# Reading an interface: a helical minibinder against aspartate 1-decarboxylase

A phenylalanine sits on a strand of our target, aspartate 1-decarboxylase from Mucilaginibacter. Around it, neighbouring strands present an arginine and tyrosines, and a glycine-rich loop offers backbone groups for hydrogen bonding. Facing this site is a 67-residue helical minibinder. All structures and binding effects described here come from computational prediction, and none has been measured.

Target sequence: MDLTSSLLKSEIQYVLVNRIYPDGEDYLLLDEEILEAAKILENERVLIFNHNNGATFETYVLKAGKGSHACFVCGSATRLVHAGDHINILSYARWVTGPPPTEYPFIIVLFKNQLPLQH

Starting binder: SKEERLDELFEENKEVMAEFRKRRKEVRRFLRETGDLEEARRLSEEIDEEEDKFSEKRKKIYDEITQ

This is the structural model for those sequences.
């Protein structure tokens, strides 16, 4: 019997939602450059946290084109987010044997489609 | 307005990316049905080249709008 754990692999922080598209299936369309930096695959299931209203939901990721600066929320999840909101996008990995490693890589990415806060 | 121009650009991006995903699905079906790895690779590379051209055009337009 194998034990499994879900470990946080990567988090994209404080991403501006450019647009919402309520029609169609539930997806998050995200700039491919950011997906690559965060090691998130197309069609990967991710957890979304909305900073503006505290909502959380899961969805699937599609590529929005490399360098597109895009973060689009599609489908029924648009009930939980508006254009102009800021979200975190969390990706998890499965650990199937033994205790989780204490040094598992945790990747944090800031999306360049907005100005970062300066010190 | 800048927002209207961005809306148009983002809508076009969404539509074009969906078309590329559809074409890639067709290439996968072709490979499954024929087993022709060489032709499937060629078709996939052709799509990649078209997507790269679109991405470059889109970046220029985005930069122009947002300066």
């Amino acid at each position: 019997m194998d034990l499994t754990s879900s470990l946080l692999k990567s988090e994209i922080q404080y991403v501006l939602v450019n647009r919402i598209y309520p029609d169609g299936e539930d997806y998050l369309l995200l700039d491919e450059e950011i997906l690559e930096a965060a090691k998130i695959l197309e069609n990967e299931r991710v957890l979304i946290f909305n900073h503006n209203n505290g909502a959380t939901f899961e969805t699937y990721v599609l590529k929005a084109g490399k360098g597109s600066h895009a973060c689009f929320v599609c489908g029924s999840a648009t009930r939980l987010v508006h254009a102009g909101d800021h979200i975190n996008i969390l990706s998890y990995a499965r650990w199937v044997t033994g205790p989780p490693p204490t040094e598992y890589p945790f990747i944090i990415v800031l999306f360049k489609n907005q100005l970062p806060l300066q010190h | 307005s800048k927002e209207e121009r961005l809306d148009e650009l983002f809508e076009e991006n969404k539509e074009v990316m969906a078309e590329f995903r559809k074409r890639r699905k067709e290439v996968r079906r072709f490979l499954r049905e024929t087993g022709d790895l060489e032709e499937a690779r060629r078709l996939s590379e052709e799509i990649d080249e078209e997507e790269d051209k679109f991405s470059e055009k889109r970046k220029k337009i985005y930069d122009e709008i947002t300066q």

At the outset, the binder's first helix lies across the strands, with Asp7 pairing with target Arg19 and Phe10 resting on target Asn18, Arg19 and Phe72. From the second helix, Arg58 and Tyr62 meet the loop running from target Gly65 to His69. Each round mutates the binder and compares the result with the parent sequence, the best design so far.

## Round 1

Owing to Glu3→Asn/Arg58→Gln/Tyr62→Glu, the modelled complex weakens sharply. In the parent, Glu3 makes a backbone hydrogen bond to target Arg19, Arg58 bonds to the backbone of target Lys66, and Tyr62 lies against target His69. The variant cannot be placed reliably, so we cannot tell which loss matters. The parent stays.

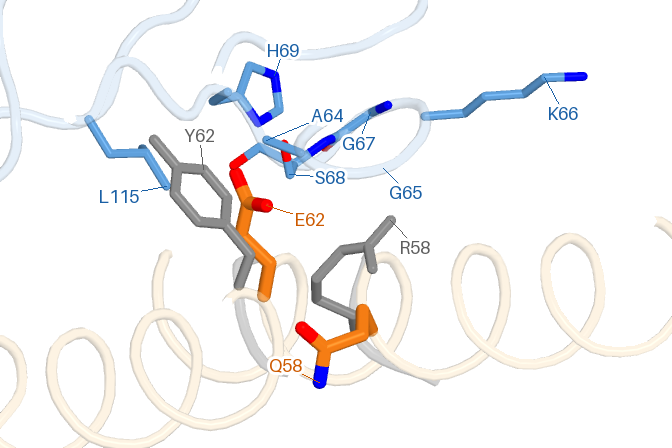
Tyr62→Glu and Arg58→Gln near target Lys66, Ser68 and His69, with old side chains gray, new ones orange and target residues blue. Here and below, any dashes link polar atoms that lie close in one sampled model; the description keeps to bonds found in a majority of the models.

## Round 2

Relative to the parent sequence, Glu51→Gln/Arg58→Val makes the predicted interaction weaker. Gln51 removes a negative charge near target Glu32, which ought to help. However, the short Val58 keeps only target Ser68, giving up Gly65 and the Lys66 backbone bond, while binder Asn13 shifts its hydrogen bond from target Ala64 to Ser68. A looser hold on the loop may explain the decline, and both mutations are dropped.

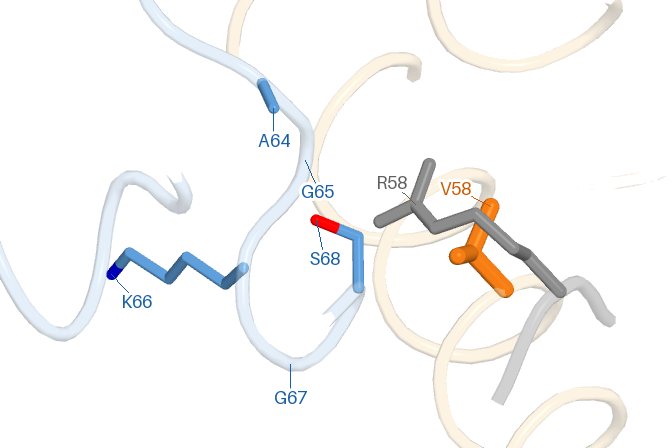
Arg58→Val beside target Gly65, Lys66 and Ser68.

## Round 3

Here is what Glu11→Asp does to this binder: it leaves predicted affinity about the same. Glu11 only grazes target Tyr21, whereas the shorter Asp11 hydrogen-bonds to it and forms a salt bridge with target Arg19. New polar contacts need not pay, perhaps because they replace contacts with water. The parent is retained.

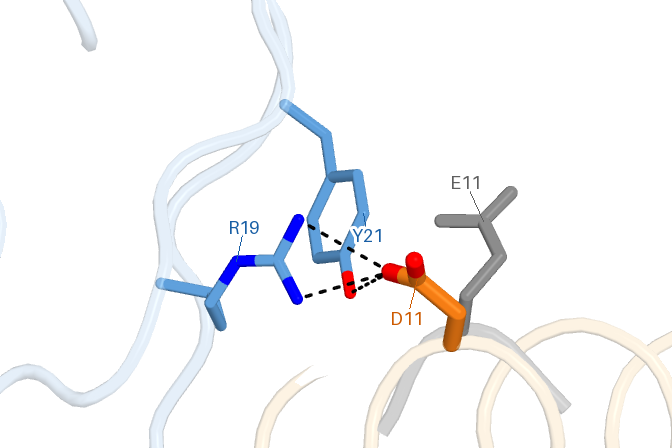
Glu11→Asp with target Arg19 and Tyr21.

## Round 4

Introduce Asn13→Glu and you get an improvement in predicted binding. Asn13 bonds to the backbone of target Ala64. The longer glutamate bonds to the Gly65 backbone instead and lies against Ala64 and Ser68, so it probably fits the loop more closely. Binder Glu3 also gains a salt bridge to target Arg19. This variant becomes the parent.

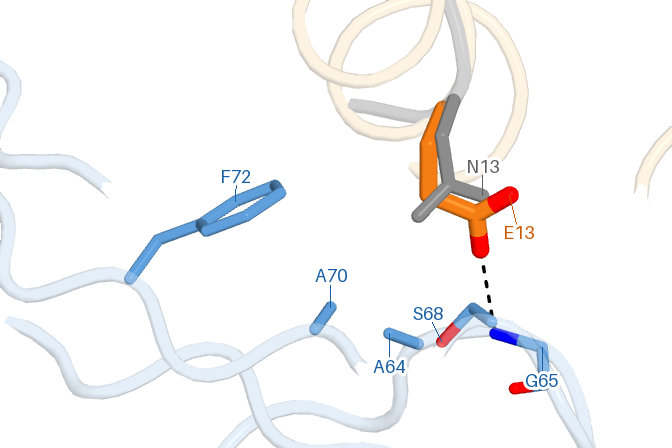
Asn13→Glu among target Ala64, Gly65 and Ser68.

## Round 5

With Glu11→Asp/Glu13→Leu, the complex is predicted to weaken. Asp11 again engages target Arg19 and Tyr21. Leu13 touches target Ser68 and Phe72, but its hydrocarbon side chain cannot replace the hydrogen bond to Gly65. Since Asp11 alone was neutral earlier, leucine is the likelier cause. Neither is kept.

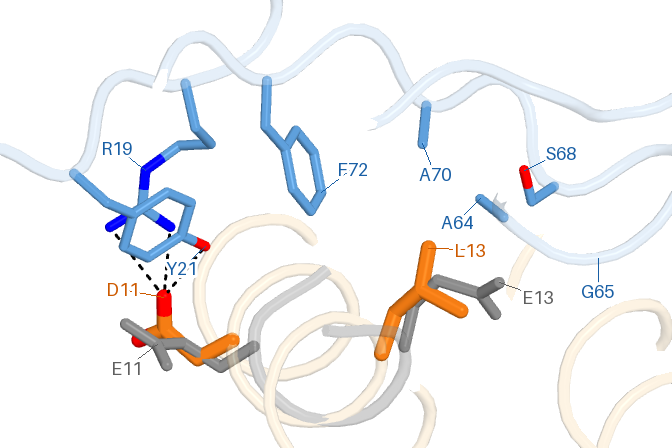
Glu13→Leu and Glu11→Asp with target Arg19, Tyr21, Gly65 and Phe72.

## Round 6

Compared with the parent, Glu3→Tyr/Phe10→Leu/Lys14→Met makes the modelled interaction far weaker. Tyr3 trades the salt bridge with target Arg19 for contact with Pro116. Leu10 still meets target Phe72 but no longer covers Asn18 and Arg19, while Met14 preserves the lysine's contacts with target Tyr21, Leu29 and Phe72. Losing two contacts with Arg19 is a plausible cost, and the variant is discarded.

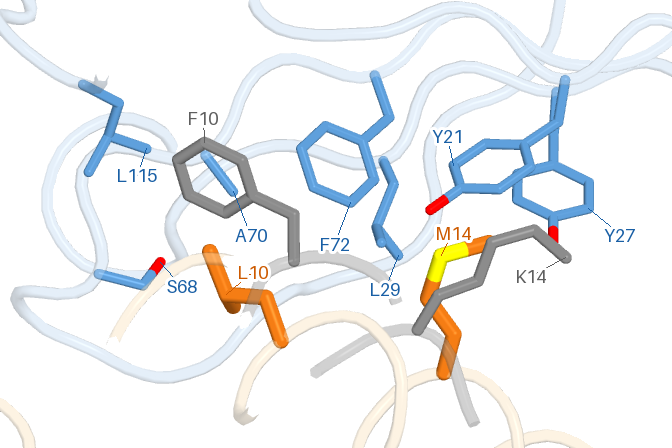
Phe10→Leu and Lys14→Met near target Tyr21, Leu29 and Phe72.

## Round 7

What Lys2→Ala/Arg21→Lys does is lower predicted affinity greatly. Binder position 2 has no lasting target contact in either form. Binder Arg21 rests on target Leu62 and bonds to the Lys63 backbone, whereas lysine just brushes Leu62. Binder Arg58 also loses its bond to target Lys66. The charge is conserved, so arginine's reach and broad guanidinium group may be what counts. The parent stands.

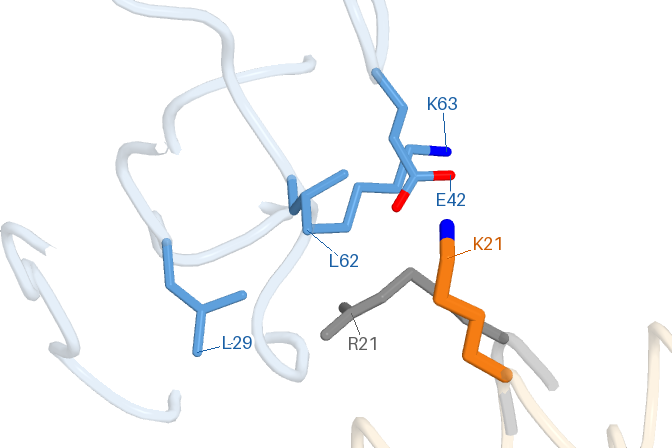
Arg21→Lys beside target Leu62 and Lys63.

## Round 8

Introduce Met17→Gln and the result is better predicted binding. Both side chains lie against target Ala64, but the glutamine amide adds a hydrogen bond to target Lys63, even as binder Arg21 loses its bond to that residue's backbone. A polar tip seems to suit this spot beside a lysine. Gln17 is carried forward.

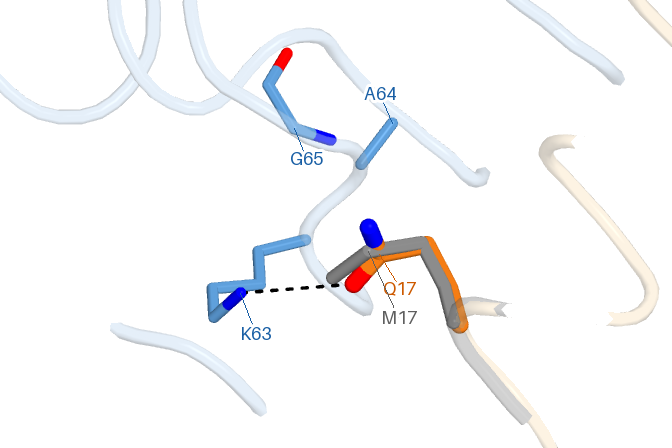
Met17→Gln with target Lys63, Ala64 and Gly65.

## Round 9

Owing to Glu13→His/Lys14→Phe/Tyr62→Gln, the predicted complex weakens greatly. His13 keeps the bond to target Gly65 but loses Ser68. Phe14 retains target Tyr21 and Phe72 and exchanges Leu29 for Cys74. Gln62 leaves target His69 and Leu115 for Ser68 and the Gly67 backbone. With three contact sites altered, we cannot assign the loss to one. The parent is unchanged.

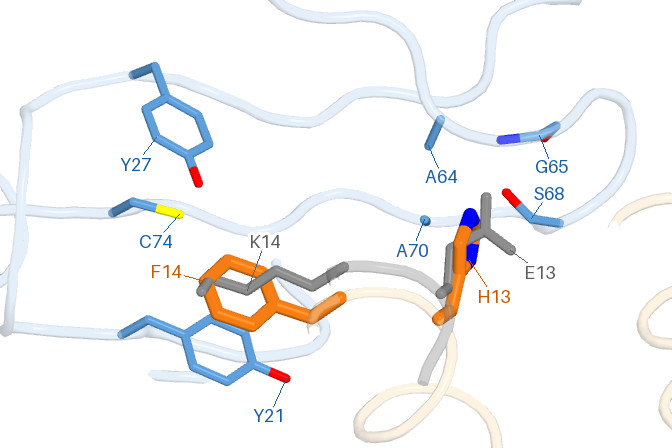
Lys14→Phe and Glu13→His near target Tyr21, Gly65, Ser68 and Cys74.

## Round 10

Relative to the parent sequence, Glu11→Asp/Lys14→Phe/Arg58→Gln makes the computed interaction stronger. Asp11 links target Arg19 and Tyr21, and Phe14 lays its ring against Tyr21, Phe72 and Cys74, a patch chemically suited to an aromatic group. Binder Arg21 gains a hydrogen bond to target Tyr27. Gln58 gives up steady contact with the loop, so Arg58 is dispensable in this setting. All three are carried forward and share the credit.

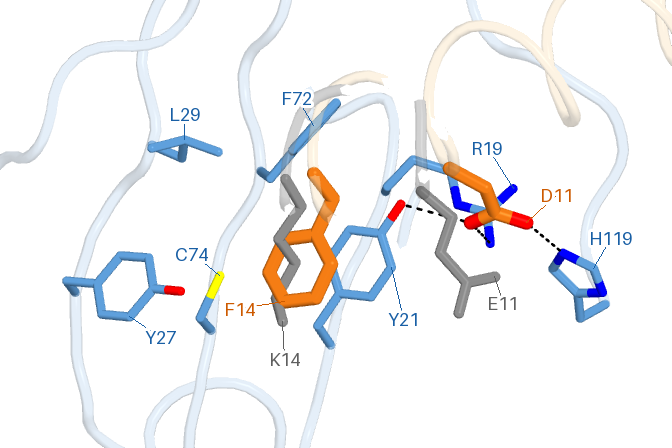
Lys14→Phe and Glu11→Asp with target Arg19, Tyr21, Phe72 and Cys74.

## Round 11

Here is the effect of Asp7→Glu/Glu13→Asp: it lowers expected affinity. Glu7 keeps the salt bridge to target Arg19 and adds packing. Asp13 still bonds to target Gly65 but, one carbon shorter, no longer lies against Ala64, Ser68 and Phe72. This suggests that the hydrogen bond is only part of what Glu13 supplies. We keep the parent.

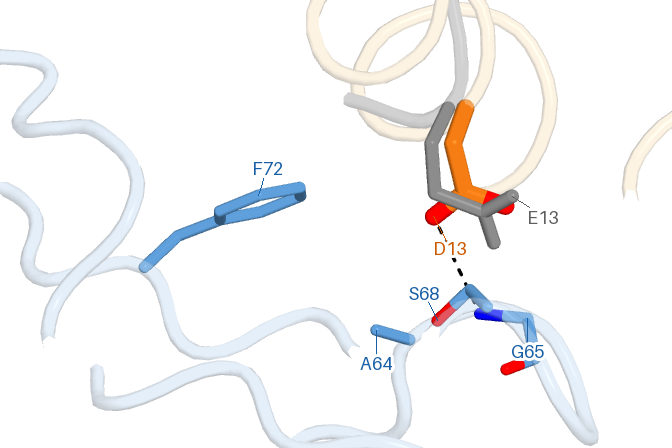
Glu13→Asp near target Ala64, Gly65, Ser68 and Phe72.

## Round 12

Introduce Lys59→Arg and you get essentially no shift in predicted binding. On the second helix, lysine scarcely reaches target Gly67, while arginine settles against it. That small contact apparently adds little, and Lys59 stays.

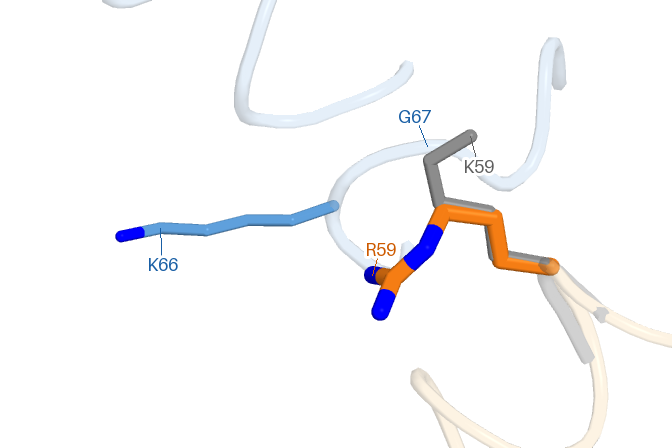
Lys59→Arg beside target Lys66 and Gly67.

## Round 13

With Phe10→Met/Phe14→Val/Tyr62→Phe, the modelled complex becomes far weaker. Met10 touches the same target residues as the ring it replaces, Val14 loses target Cys74, and Phe62 keeps target His69 while adding Leu115. Binder Asp11 loses its salt bridge to target Arg19. Removing two rings from the first helix may leave a poorer fit even where contacts survive. The variant is set aside.

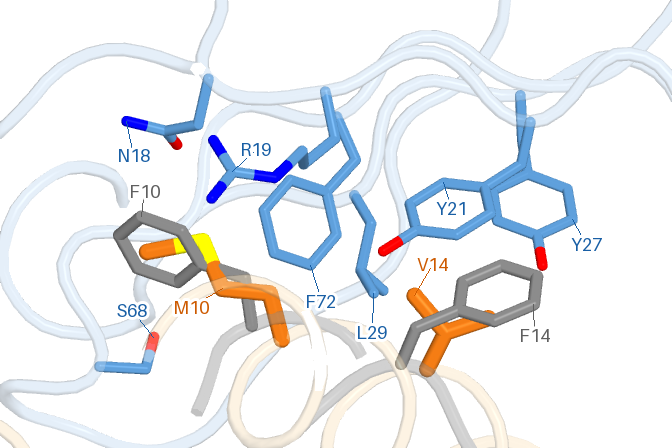
Phe10→Met and Phe14→Val with target Asn18, Arg19, Tyr21 and Phe72.

## Round 14

Against the parent, Glu13→Ile/Thr66→Val makes the predicted interaction weaker. Binder position 66 stays clear of the target. Ile13 retains only target Phe72, losing Ala64, Ser68 and the Gly65 hydrogen bond. As with leucine, a purely nonpolar side chain seems a poor partner for this loop backbone. Both mutations are dropped.

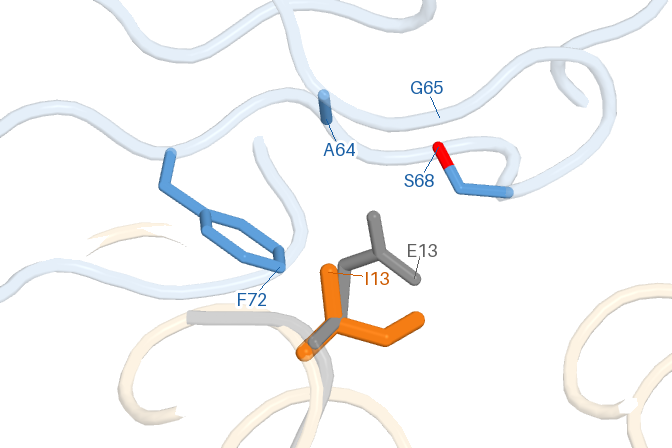
Glu13→Ile near target Ala64, Gly65, Ser68 and Phe72.

## Round 15

Here is what Asp7→Asn/Asp48→Lys does: it raises predicted affinity. Asn7 rests against target Arg19 without the former salt bridge, and position 48 has no steady target contact before or after. Binder Glu51 no longer sits close to the like charge of target Glu32. The contacts do not clearly explain the gain, though a less negative binder may help. The pair enters the parent sequence.

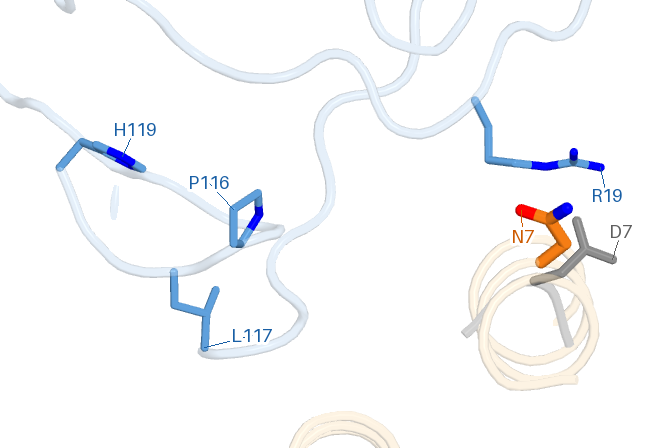
Asp7→Asn near target Arg19, Pro116 and Leu117.

## Round 16

Introduce Asn7→Asp/Phe14→Val and you get a decline in computed binding. Asp7 recovers its salt bridge to target Arg19, but binder Asp11 loses its own. The smaller Val14 again misses target Cys74, and binder Phe10 loses a backbone bond to target Tyr21. Both Val14 variants lack the Asp11 bridge, hinting that the ring helps seat its neighbours. The parent holds.

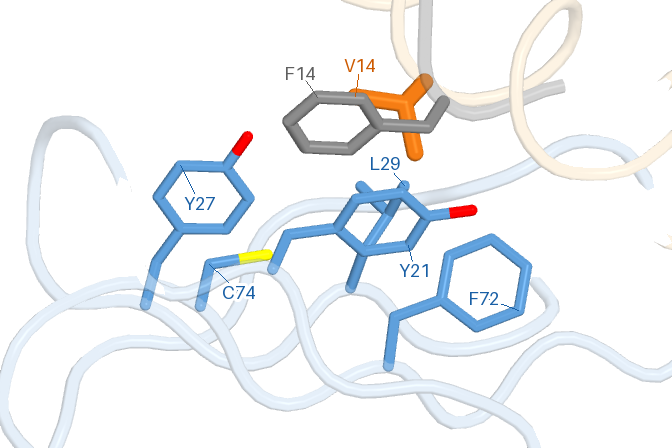
Phe14→Val with target Tyr21, Phe72 and Cys74.

## Round 17

Owing to Leu6→Trp, the predicted complex weakens markedly. Leu6 hardly meets target Leu115, whereas tryptophan presses on target His69 and Pro116. Meanwhile, binder Asn7 loses its packing on target Arg19, and binder Glu13 loses target Ser68. The bulky ring may nudge the helix out of its seat, so Leu6 remains.

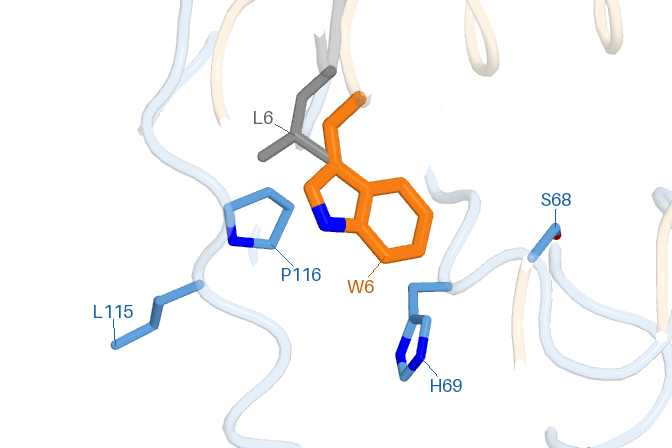
Leu6→Trp among target His69, Leu115 and Pro116.

## Round 18

Relative to the parent sequence, Phe10→Glu/Glu13→Arg makes the modelled interaction much weaker. No reliable binding arrangement emerges, so there are no new contacts to read. One mutation puts a charge where a ring covered target Phe72, and the other reverses the charge facing the Gly65 backbone. Either could be disruptive, and neither is kept.

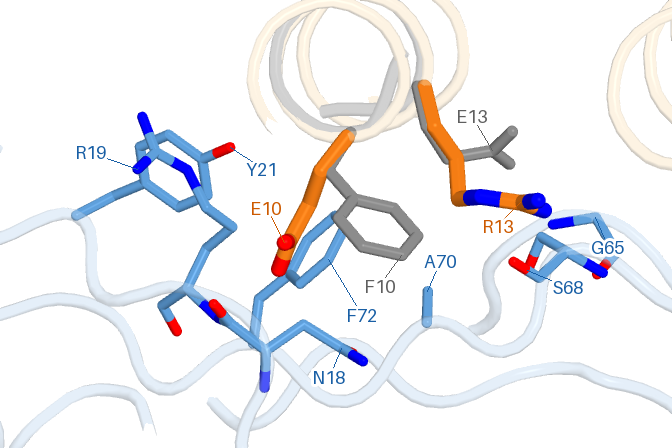
Phe10→Glu and Glu13→Arg, laid onto the parent's pose, near target Arg19, Gly65 and Phe72.

## Round 19

What Phe10→Gln does is lower predicted affinity. Glutamine still touches target Asn18, Arg19 and Phe72, but the backbone bond to target Tyr21 is gone. This single mutation shows that reaching the same neighbours is not enough, probably because a flexible polar chain covers them less well than a flat ring. Phe10 stays.

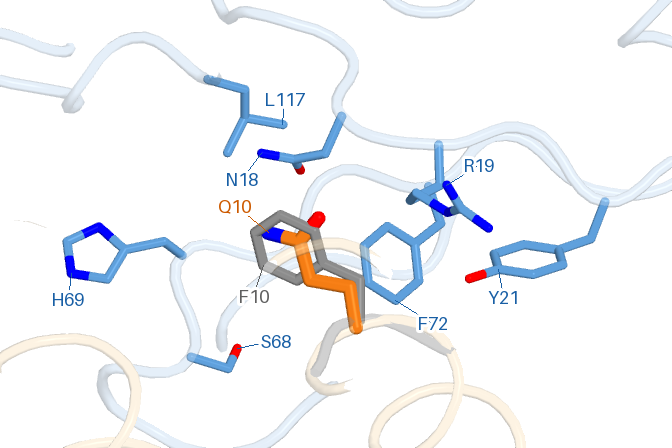
Phe10→Gln with target Asn18, Arg19, Tyr21 and Phe72.

## The resulting design

The best design is the one from round 15, carrying Asp7→Asn/Glu11→Asp/Asn13→Glu/Lys14→Phe/Met17→Gln/Asp48→Lys/Arg58→Gln. It is predicted to bind far better than the start, and its interface is modelled with confidence.

Final binder: SKEERLNELFDEEFEVQAEFRKRRKEVRRFLRETGDLEEARRLSEEIKEEEDKFSEKQKKIYDEITQ

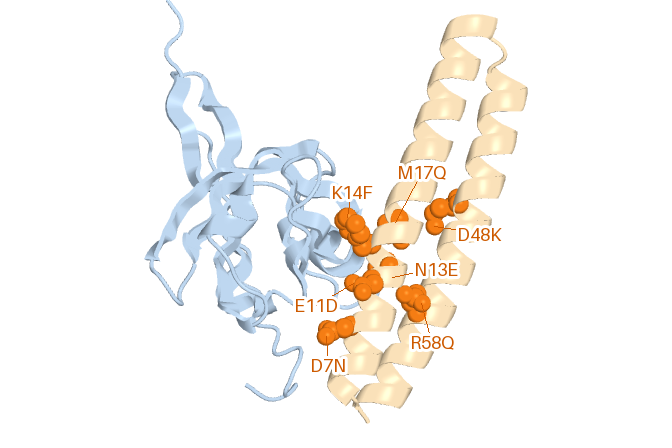
The whole final complex, with the target pale blue, the binder pale orange and side chains that differ from the start as orange spheres.

## What this target wants

The predictions favor an interface carried mainly by the first helix, with phenylalanines at binder positions 10 and 14 covering target Phe72 and its neighbours. The case for Phe10 is direct, while Phe14 appears only in combinations. Beside them, Asn7 and Asp11 meet target Arg19, although a salt bridge there does not by itself bring a predicted gain.

Along the loop, the predictions favor polar side chains long enough to pack as well. Glu13 does this while bonding to the target Gly65 backbone, and Gln17 lies on target Ala64, though its bond to Lys63 is absent from the final model. Binder Arg21, against target Leu62 and Tyr27, appears worth preserving. So does binder Tyr62 on target His69, although it is never changed alone.

The predictions argue against tryptophan at binder position 6 and glutamine at 10. From combined mutations, they also caution against other replacements of Phe10, valine at 14, lysine at 21, and shorter, nonpolar or basic residues at 13.